# Reading an antibody interface with a DUF192 protein

Target, a DUF192 domain-containing protein: MSLEGNSGNSIKILAEIADEPEAHARGLMLREALPEGEGMLFIFSDESPRSFWMKNTLIPLDILFFDAAGGWVSGVTIPPCEADPCRGYPSQNPAKYALEIPAGSIEKWGLDEGWKLEISN

Starting antibody Fv: VH: EVQLVESGGDLVKPGGSLKLSCAASGFTLFYYEMSWVRQTPDKRLEWVATISDVKGKTYYPDSVKGRFTISRDNAKNTLYLQMSSLKSEDSAMYYCARTDGQHGYTFDYWGQGTLVTVSA VL: DIVMTQSPSSLTVTAGEKVTMSCTSSQSLLDEDGIINYLTWYQQKPGQPPKVLIYWASNRYSGVPDRFTGSGSGTDFTLTISSVQAEDLAVYYCQNIRTYRYTFGGGTKLELK

Co-folded model of the target and the binder:
């Protein structure tokens, strides 16, 4: 899969797919590292308000939300949850996709509303 | 399909003990926060225990702390509530419930319940 | 603990009428970002367990009819049924989901004439 910018920039991500409820619940829990260029793509059954938490997630992540057309919804950098209860980080609008990538990717690549999600088949 | 089936409810005398079970199917218990919620005869709902996903940390209100223990057997995909020093005020329908982590701490699935009656 | 108060305790209405019920919390249920209200509405029909209707105060769960509308923010919340159907006969509960000290309102019982 890739992230496509307005100016023709393209970033390829090798993403694990979470497209079922249990995979959504599991996420990147207990992972000790996530290399640059890798991530997890969450595919939901509908376009709805989303919230992600970092419960049992050991590394900081950038979370990107996209609508059903692959259009940018919002992005945020989230630290690990250190104590229960874990804070939820909402999508700013309904989303069908979420992408978890290494923290700092938003800033490094200048990711914003000009970027789209493209899923290679 | 997600299913939760409680069992083990019974008539017990004050001071007695009882262990409730909740058999889960359609999902892996380990990855979900699970709770017990009771409904008293006056139809009030009261949370009584939670076990967190993965780490299995447990939480209780003061009304049952020290008397109730929530646990799980991940190999059997089964949740438990061990109750001791039972009082008449513990008489209720006991439900197990799953937390939908995608929608905060909403309980998205509930079982049918198992009835506990504490009387002399 | 956050106290959840529901009113009225019961309602009797005719099918097709609009129904509104209230839930208030002793503390704000808004998240740290001021975006999400940590309030859930449940429907419990006679002889059944509670079933989730509305999450985050205003969002319907999958399969919930659009006649059910949740609204409100902070400490004051409302569940509205725009045209009551016979199958809506139930007790409706609100729940604080902001903390591990989950607390429920006392319920609003809906009856049809």

HC and LC mark the antibody's heavy and light chains, each numbered sequentially. All structures and outcomes here come from computation, not from experiment.

The target site includes a helix carrying E22, A25 and R26, a loop stretch from P49 to N56, and another from D84 to P90. Initially, the HC covers the helix and reaches target W53, K55 and N56, while the LC lies against target P49 to S51. Both chains meet the second stretch. Each round tests replacements on the incumbent, the best design so far, beginning with the starting Fv.

## Round 1

Does the LC W56Y variant bind less or more avidly than the incumbent?

Prediction: Much less avidly.

LC W56, in CDR-L2, rests against target P49, R50 and S51. Tyrosine offers a smaller ring and adds a hydroxyl, which may suit this patch poorly. The variant has no reliable pose in which to check that idea.

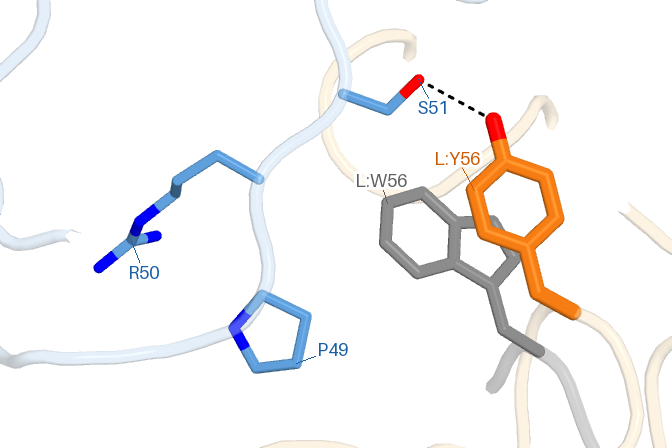
LC W56Y beside target P49, R50 and S51, with the old side chain gray, the new one orange and target residues blue. Only one of the repeated predictions is pictured each time, with dashes for its possible hydrogen bonds; a bond that most other predictions lack is treated as absent in the text.

## Round 2

Is HC Y31D an upgrade?

Prediction: No, a large downgrade.

HC Y31, in CDR-H1, lies against target E22 and R26. Aspartate probably gives up that broad contact while bringing negative charge near E22, though its placement is uncertain.

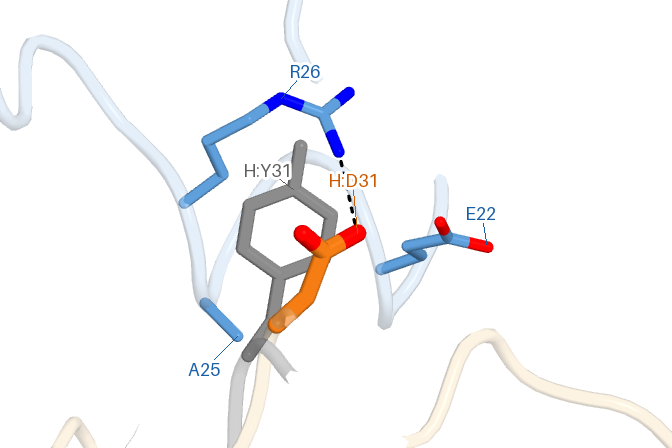
HC Y31D with target E22, A25 and R26.

## Round 3

Does HC G101A/Y105I with LC Y55V make a weaker binder?

Prediction: Yes, weaker.

In CDR-H3, HC Y105 presses against target W53 and hydrogen-bonds to the C86 backbone. HC G101 and the framework residue LC Y55 only graze the target. Isoleucine has no ring or hydroxyl, making it a plausible culprit, but the replacements come together and yield no dependable pose.

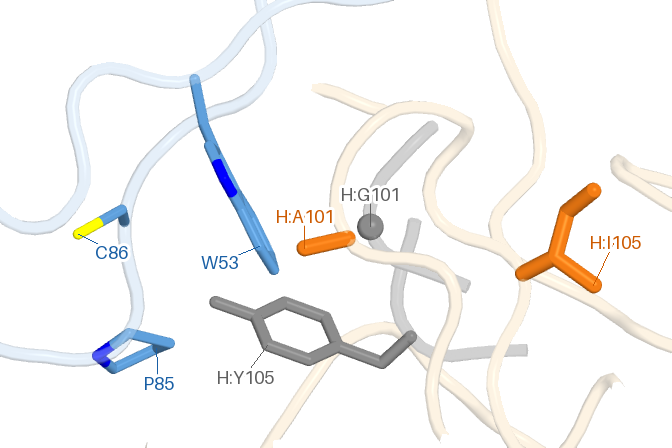
HC Y105I/G101A laid onto the earlier design's pose, with target W53, P85 and C86.

## Round 4

Will HC Y31F/D53N/Y105G bind less or more avidly than the incumbent?

Prediction: Far less avidly.

HC D53, in CDR-H2, forms a salt bridge with target K55 and hydrogen bonds with N56. Asparagine removes its charge, while HC 31 loses a hydroxyl and HC 105 its whole side chain. Any of these could contribute, and the binding geometry is unresolved.

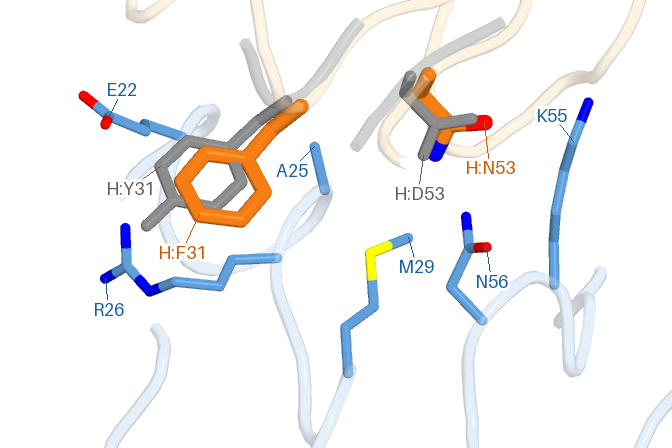
HC D53N/Y31F near target E22, R26, K55 and N56.

## Round 5

Would LC I36Y be an upgrade?

Prediction: No, a downgrade.

LC I36, in CDR-L1, sits against target P90. A wide, rigid ring may fit here less easily than an aliphatic chain, although the model cannot place the variant with confidence.

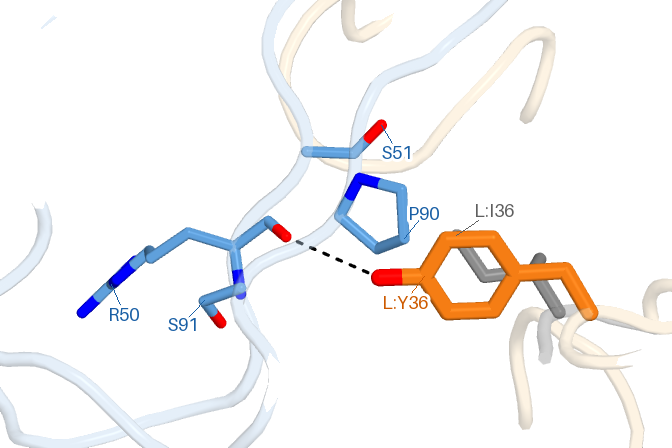
LC I36Y with target R50, S51, P90 and S91.

## Round 6

Does HC D53E with LC W56M/Y100F weaken binding?

Prediction: Yes, greatly.

Glutamate keeps the charge facing target K55 but lengthens its reach. Methionine removes the ring beside target P49, and phenylalanine strips the hydroxyl from LC Y100, which rests on target D84 and P85 from CDR-L3. With no trustworthy pose, these effects cannot be separated.

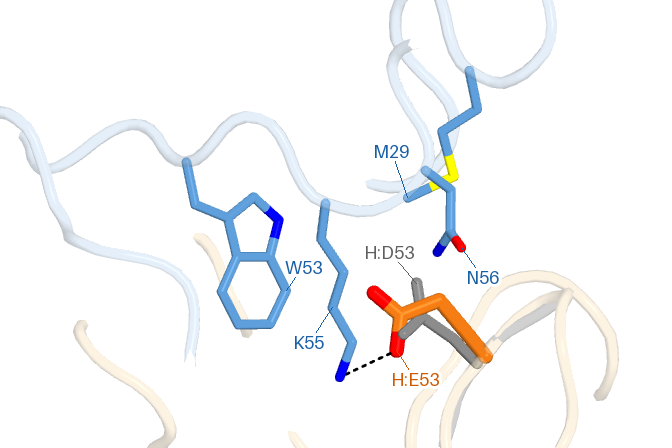
HC D53E with target M29, W53, K55 and N56.

## Round 7

Compared with the incumbent, does LC Y100S bind less or more avidly?

Prediction: Less avidly.

Serine keeps a hydroxyl but is probably too short to replace the tyrosine's contact with target D84 and P85. No firm pose emerges, and the loss does not establish that a ring is required.

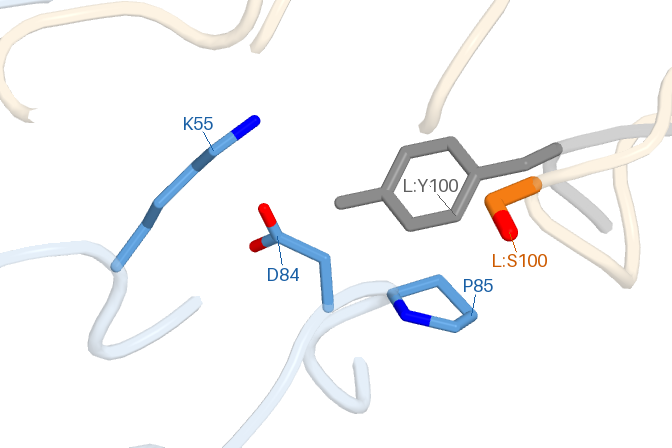
LC Y100S near target K55, D84 and P85.

## Round 8

Is HC D53N/Q102K/Y105I an upgrade?

Prediction: No, a steep downgrade.

HC Q102, in CDR-H3, brushes target H24, F44, S51 and F52. Lysine brings charge to this partly aromatic patch, while the other replacements remove the acid facing target K55 and the ring against W53. The pose is uncertain, and no single cause stands out.

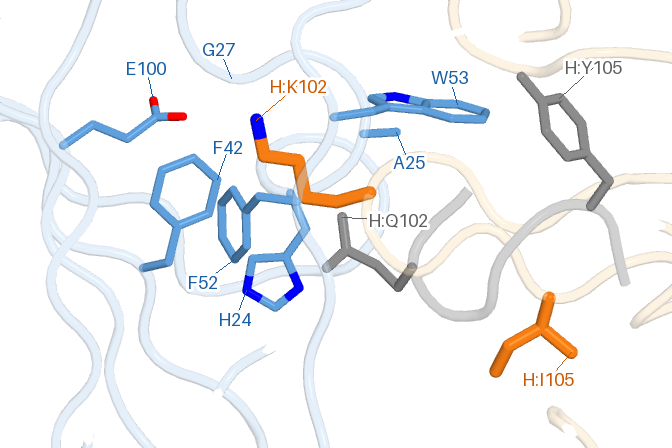
HC Q102K/Y105I laid onto the earlier design's pose, near target H24, A25, F52 and W53.

## Round 9

Does HC Y105S make this Fv a weaker binder?

Prediction: Yes, much weaker.

This isolates a position altered in rounds 3, 4 and 8. Although the variant cannot be placed reliably, serine presumably can neither cover target W53 nor reach the C86 backbone. Tyrosine does both, which may also help explain those earlier losses.

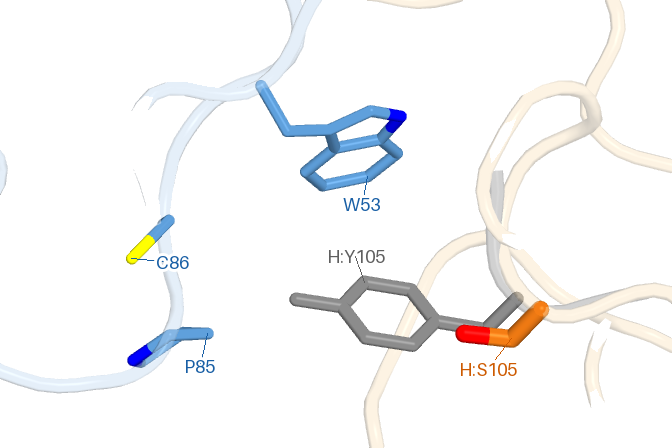
HC Y105S with target W53, P85 and C86.

## Round 10

Does LC I36L/W56F/Y100E bind less or more avidly than the incumbent?

Prediction: Far more avidly, and it becomes the incumbent.

LC L36 touches target P49 as well as P90, while LC F56 keeps only the P49 contact. LC E100 lies against target K55 and P85 and hydrogen-bonds to the C86 backbone, despite sitting near the like-charged D84.

Elsewhere, HC K57 gains a salt bridge to target D84 and HC Q102 engages F44 and the R50 backbone, while HC D53 loses its bridge to K55. The gain belongs to the three replacements jointly.

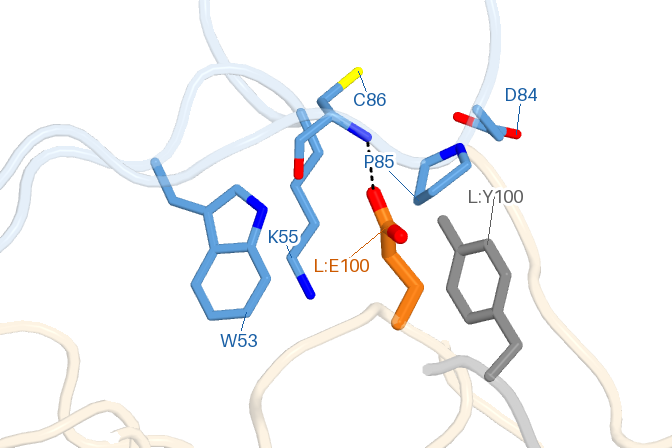
LC Y100E among target W53, K55, D84, P85 and C86.

## Round 11

Is LC L36I/F56W/R98L an upgrade?

Prediction: No, a major downgrade.

Two replacements restore the starting residues around target P49 and P90. The third removes a CDR-L3 charge that scarcely meets target W53. The leucine and phenylalanine may work well together, but LC R98L and the lack of a credible pose cloud that inference.

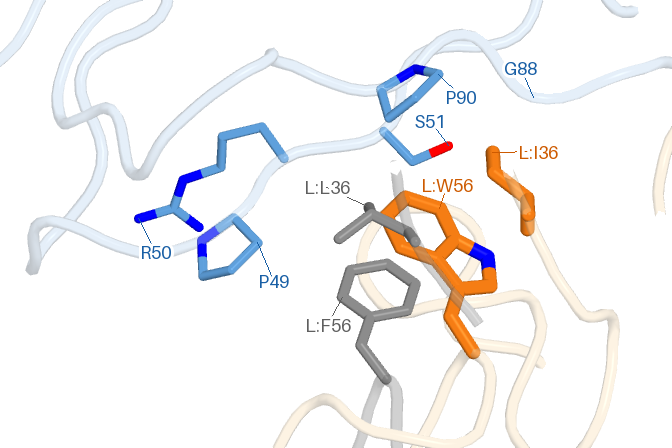
LC F56W/L36I near target P49, R50, S51 and P90.

## Round 12

Does HC D53N/G101V/H103M weaken the binder?

Prediction: Yes, by a wide margin.

HC N53 still hydrogen-bonds to target N56 and adds contact with M29, while HC V101 only skims S51 and W53. HC M103 loses the histidine's hydrogen bond to target D46. HC Q102 also releases target R50, and HC Y105 releases S51, suggesting that a disturbed CDR-H3 outweighs the additions.

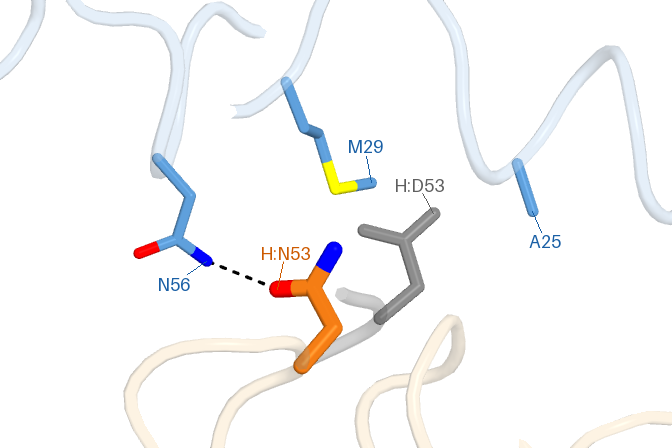
HC D53N with target A25, M29 and N56.

## Round 13

Will HC Y105I with LC F56W/E100N bind less or more avidly than the incumbent?

Prediction: Much less avidly.

LC W56 regains target R50 and S51, but the pose shifts. HC I105 loses the tyrosine's packing and backbone hydrogen bonds at target S51 and W53, and LC N100 makes no lasting contact. Given round 9, losing HC Y105 is a likely contributor.

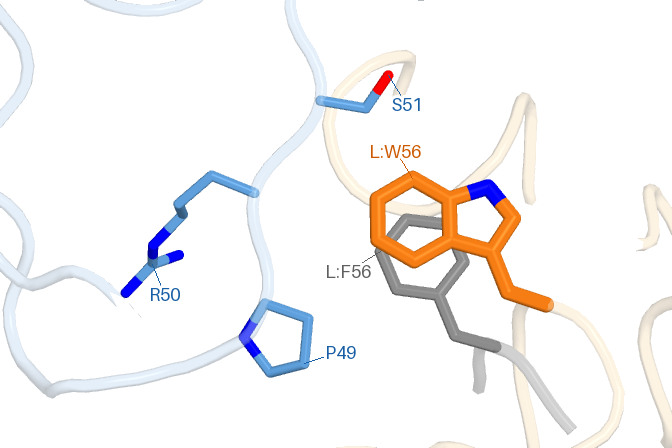
LC F56W beside target P49, R50 and S51.

## Round 14

Does HC Y31W count as an upgrade?

Prediction: No, a downgrade.

In the incumbent, HC Y31 spans target E22, A25 and R26. Tryptophan retains only R26, and the LC loses contacts with target P49 and P90. Together with round 2, this suggests that tyrosine fits the helix better than either a bulkier ring or a small acid.

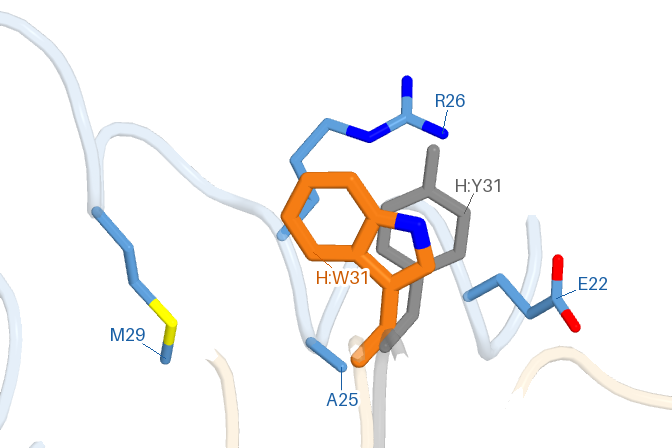
HC Y31W with target E22, A25, R26 and M29.

## Round 15

Does HC Y32H/V54F with LC T99R make a weaker binder?

Prediction: Yes, far weaker.

HC Y32 rests on target P21 and E22, HC V54 on M29, and LC T99 on P85. The first replacement shrinks a ring, and the others put large side chains where compact ones sit. Crowding is possible, but there is no reliable pose to show it.

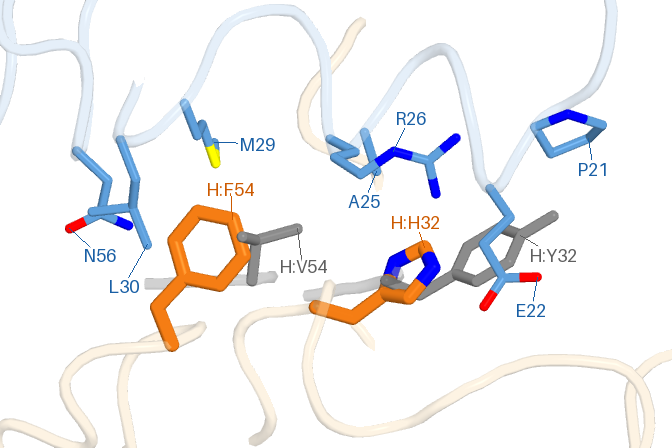
HC V54F/Y32H near target P21, E22, M29 and L30.

## Round 16

Does HC G104R bind less or more avidly than the incumbent?

Prediction: More avidly, so it takes over as incumbent.

HC G104, in CDR-H3, has no persistent target contact. The arginine lands near target R50, a like charge, so its own contacts do not explain the gain. Neighboring HC H103 now rests on target F44 and R50, while HC Q102 leaves F44. Replacing the flexible glycine may reshape the loop favorably.

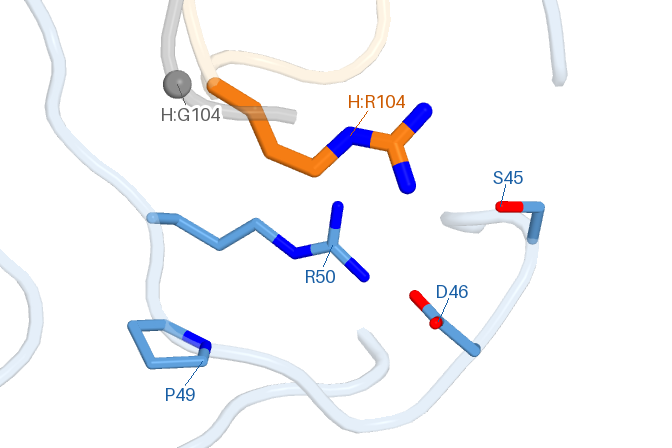
HC G104R near target S45, D46, P49 and R50.

## Round 17

Is LC L36R/Y55I/E100N an upgrade?

Prediction: Yes, an upgrade, and the new incumbent.

LC R36 keeps contact with target P49 and P90 and adds hydrogen bonds to the R50 and S91 backbones and the S91 side chain. Its long stem and polar tip appear to suit this patch. LC I55 gives up the tyrosine's hold on target S48. LC N100 loses the glutamate's contacts but removes its negative charge from beside target D84.

The pose shifts, and no replacement can be credited alone. LC E100N also appears in round 13, so it can belong to either a losing or a winning combination.

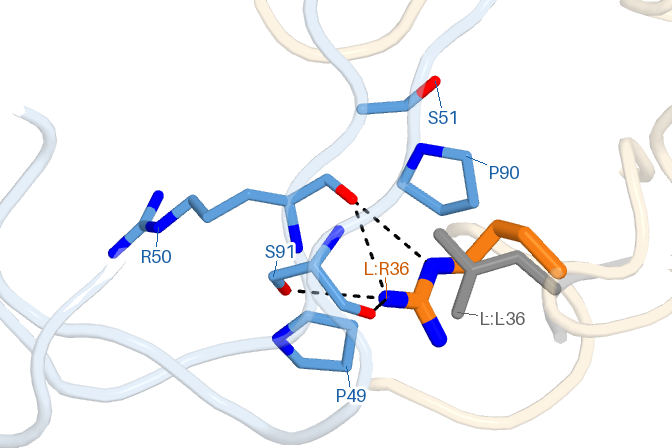
LC L36R with target P49, R50, S51, P90 and S91.

## The resulting design

The best design overall: VH: EVQLVESGGDLVKPGGSLKLSCAASGFTLFYYEMSWVRQTPDKRLEWVATISDVKGKTYYPDSVKGRFTISRDNAKNTLYLQMSSLKSEDSAMYYCARTDGQHRYTFDYWGQGTLVTVSA VL: DIVMTQSPSSLTVTAGEKVTMSCTSSQSLLDEDGIRNYLTWYQQKPGQPPKVLIIFASNRYSGVPDRFTGSGSGTDFTLTISSVQAEDLAVYYCQNIRTNRYTFGGGTKLELK

It carries HC G104R and LC I36R/Y55I/W56F/Y100N. It has a confidently modelled interface and is predicted to bind far better than the starting Fv.

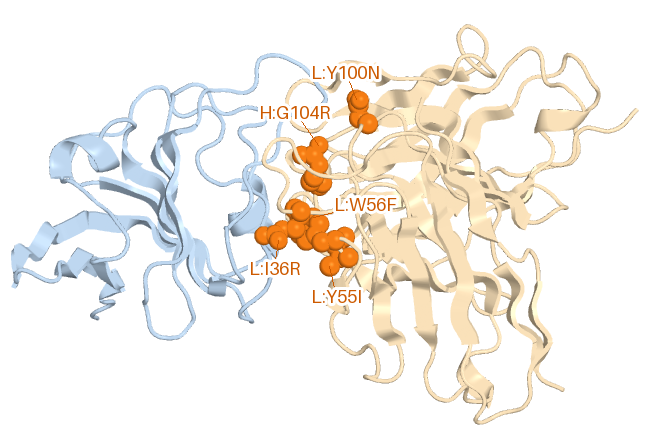
The whole final complex, with the target pale blue, the binder pale orange and side chains that differ from the start as orange spheres.

## What this target wants

The predictions favor tyrosine at HC 105, against target W53 and P85 and bonded to the C86 backbone, and at HC 31, against the helix at E22 and R26. Single replacements support both choices. They also favor arginine over glycine at HC 104, which in the final model bonds to the target C86 backbone too.

Around target P49 and P90, the favored pairing is phenylalanine at LC 56 with leucine or arginine at LC 36, although this evidence comes from combined replacements. The final model also places acids opposite the target's positive charges: HC E33 and D53 at K55, and LC D33 at R87. HC Y59 hydrogen-bonds to target D84, and HC V54 covers M29 and L30. None of those five positions is tested alone.

The predictions argue against serine at HC 105 and aspartate or tryptophan at HC 31. In the starting design, they also disfavor tyrosine at LC 36 or 56 and serine at LC 100, though glutamate and asparagine at LC 100 each appear in an improved combination.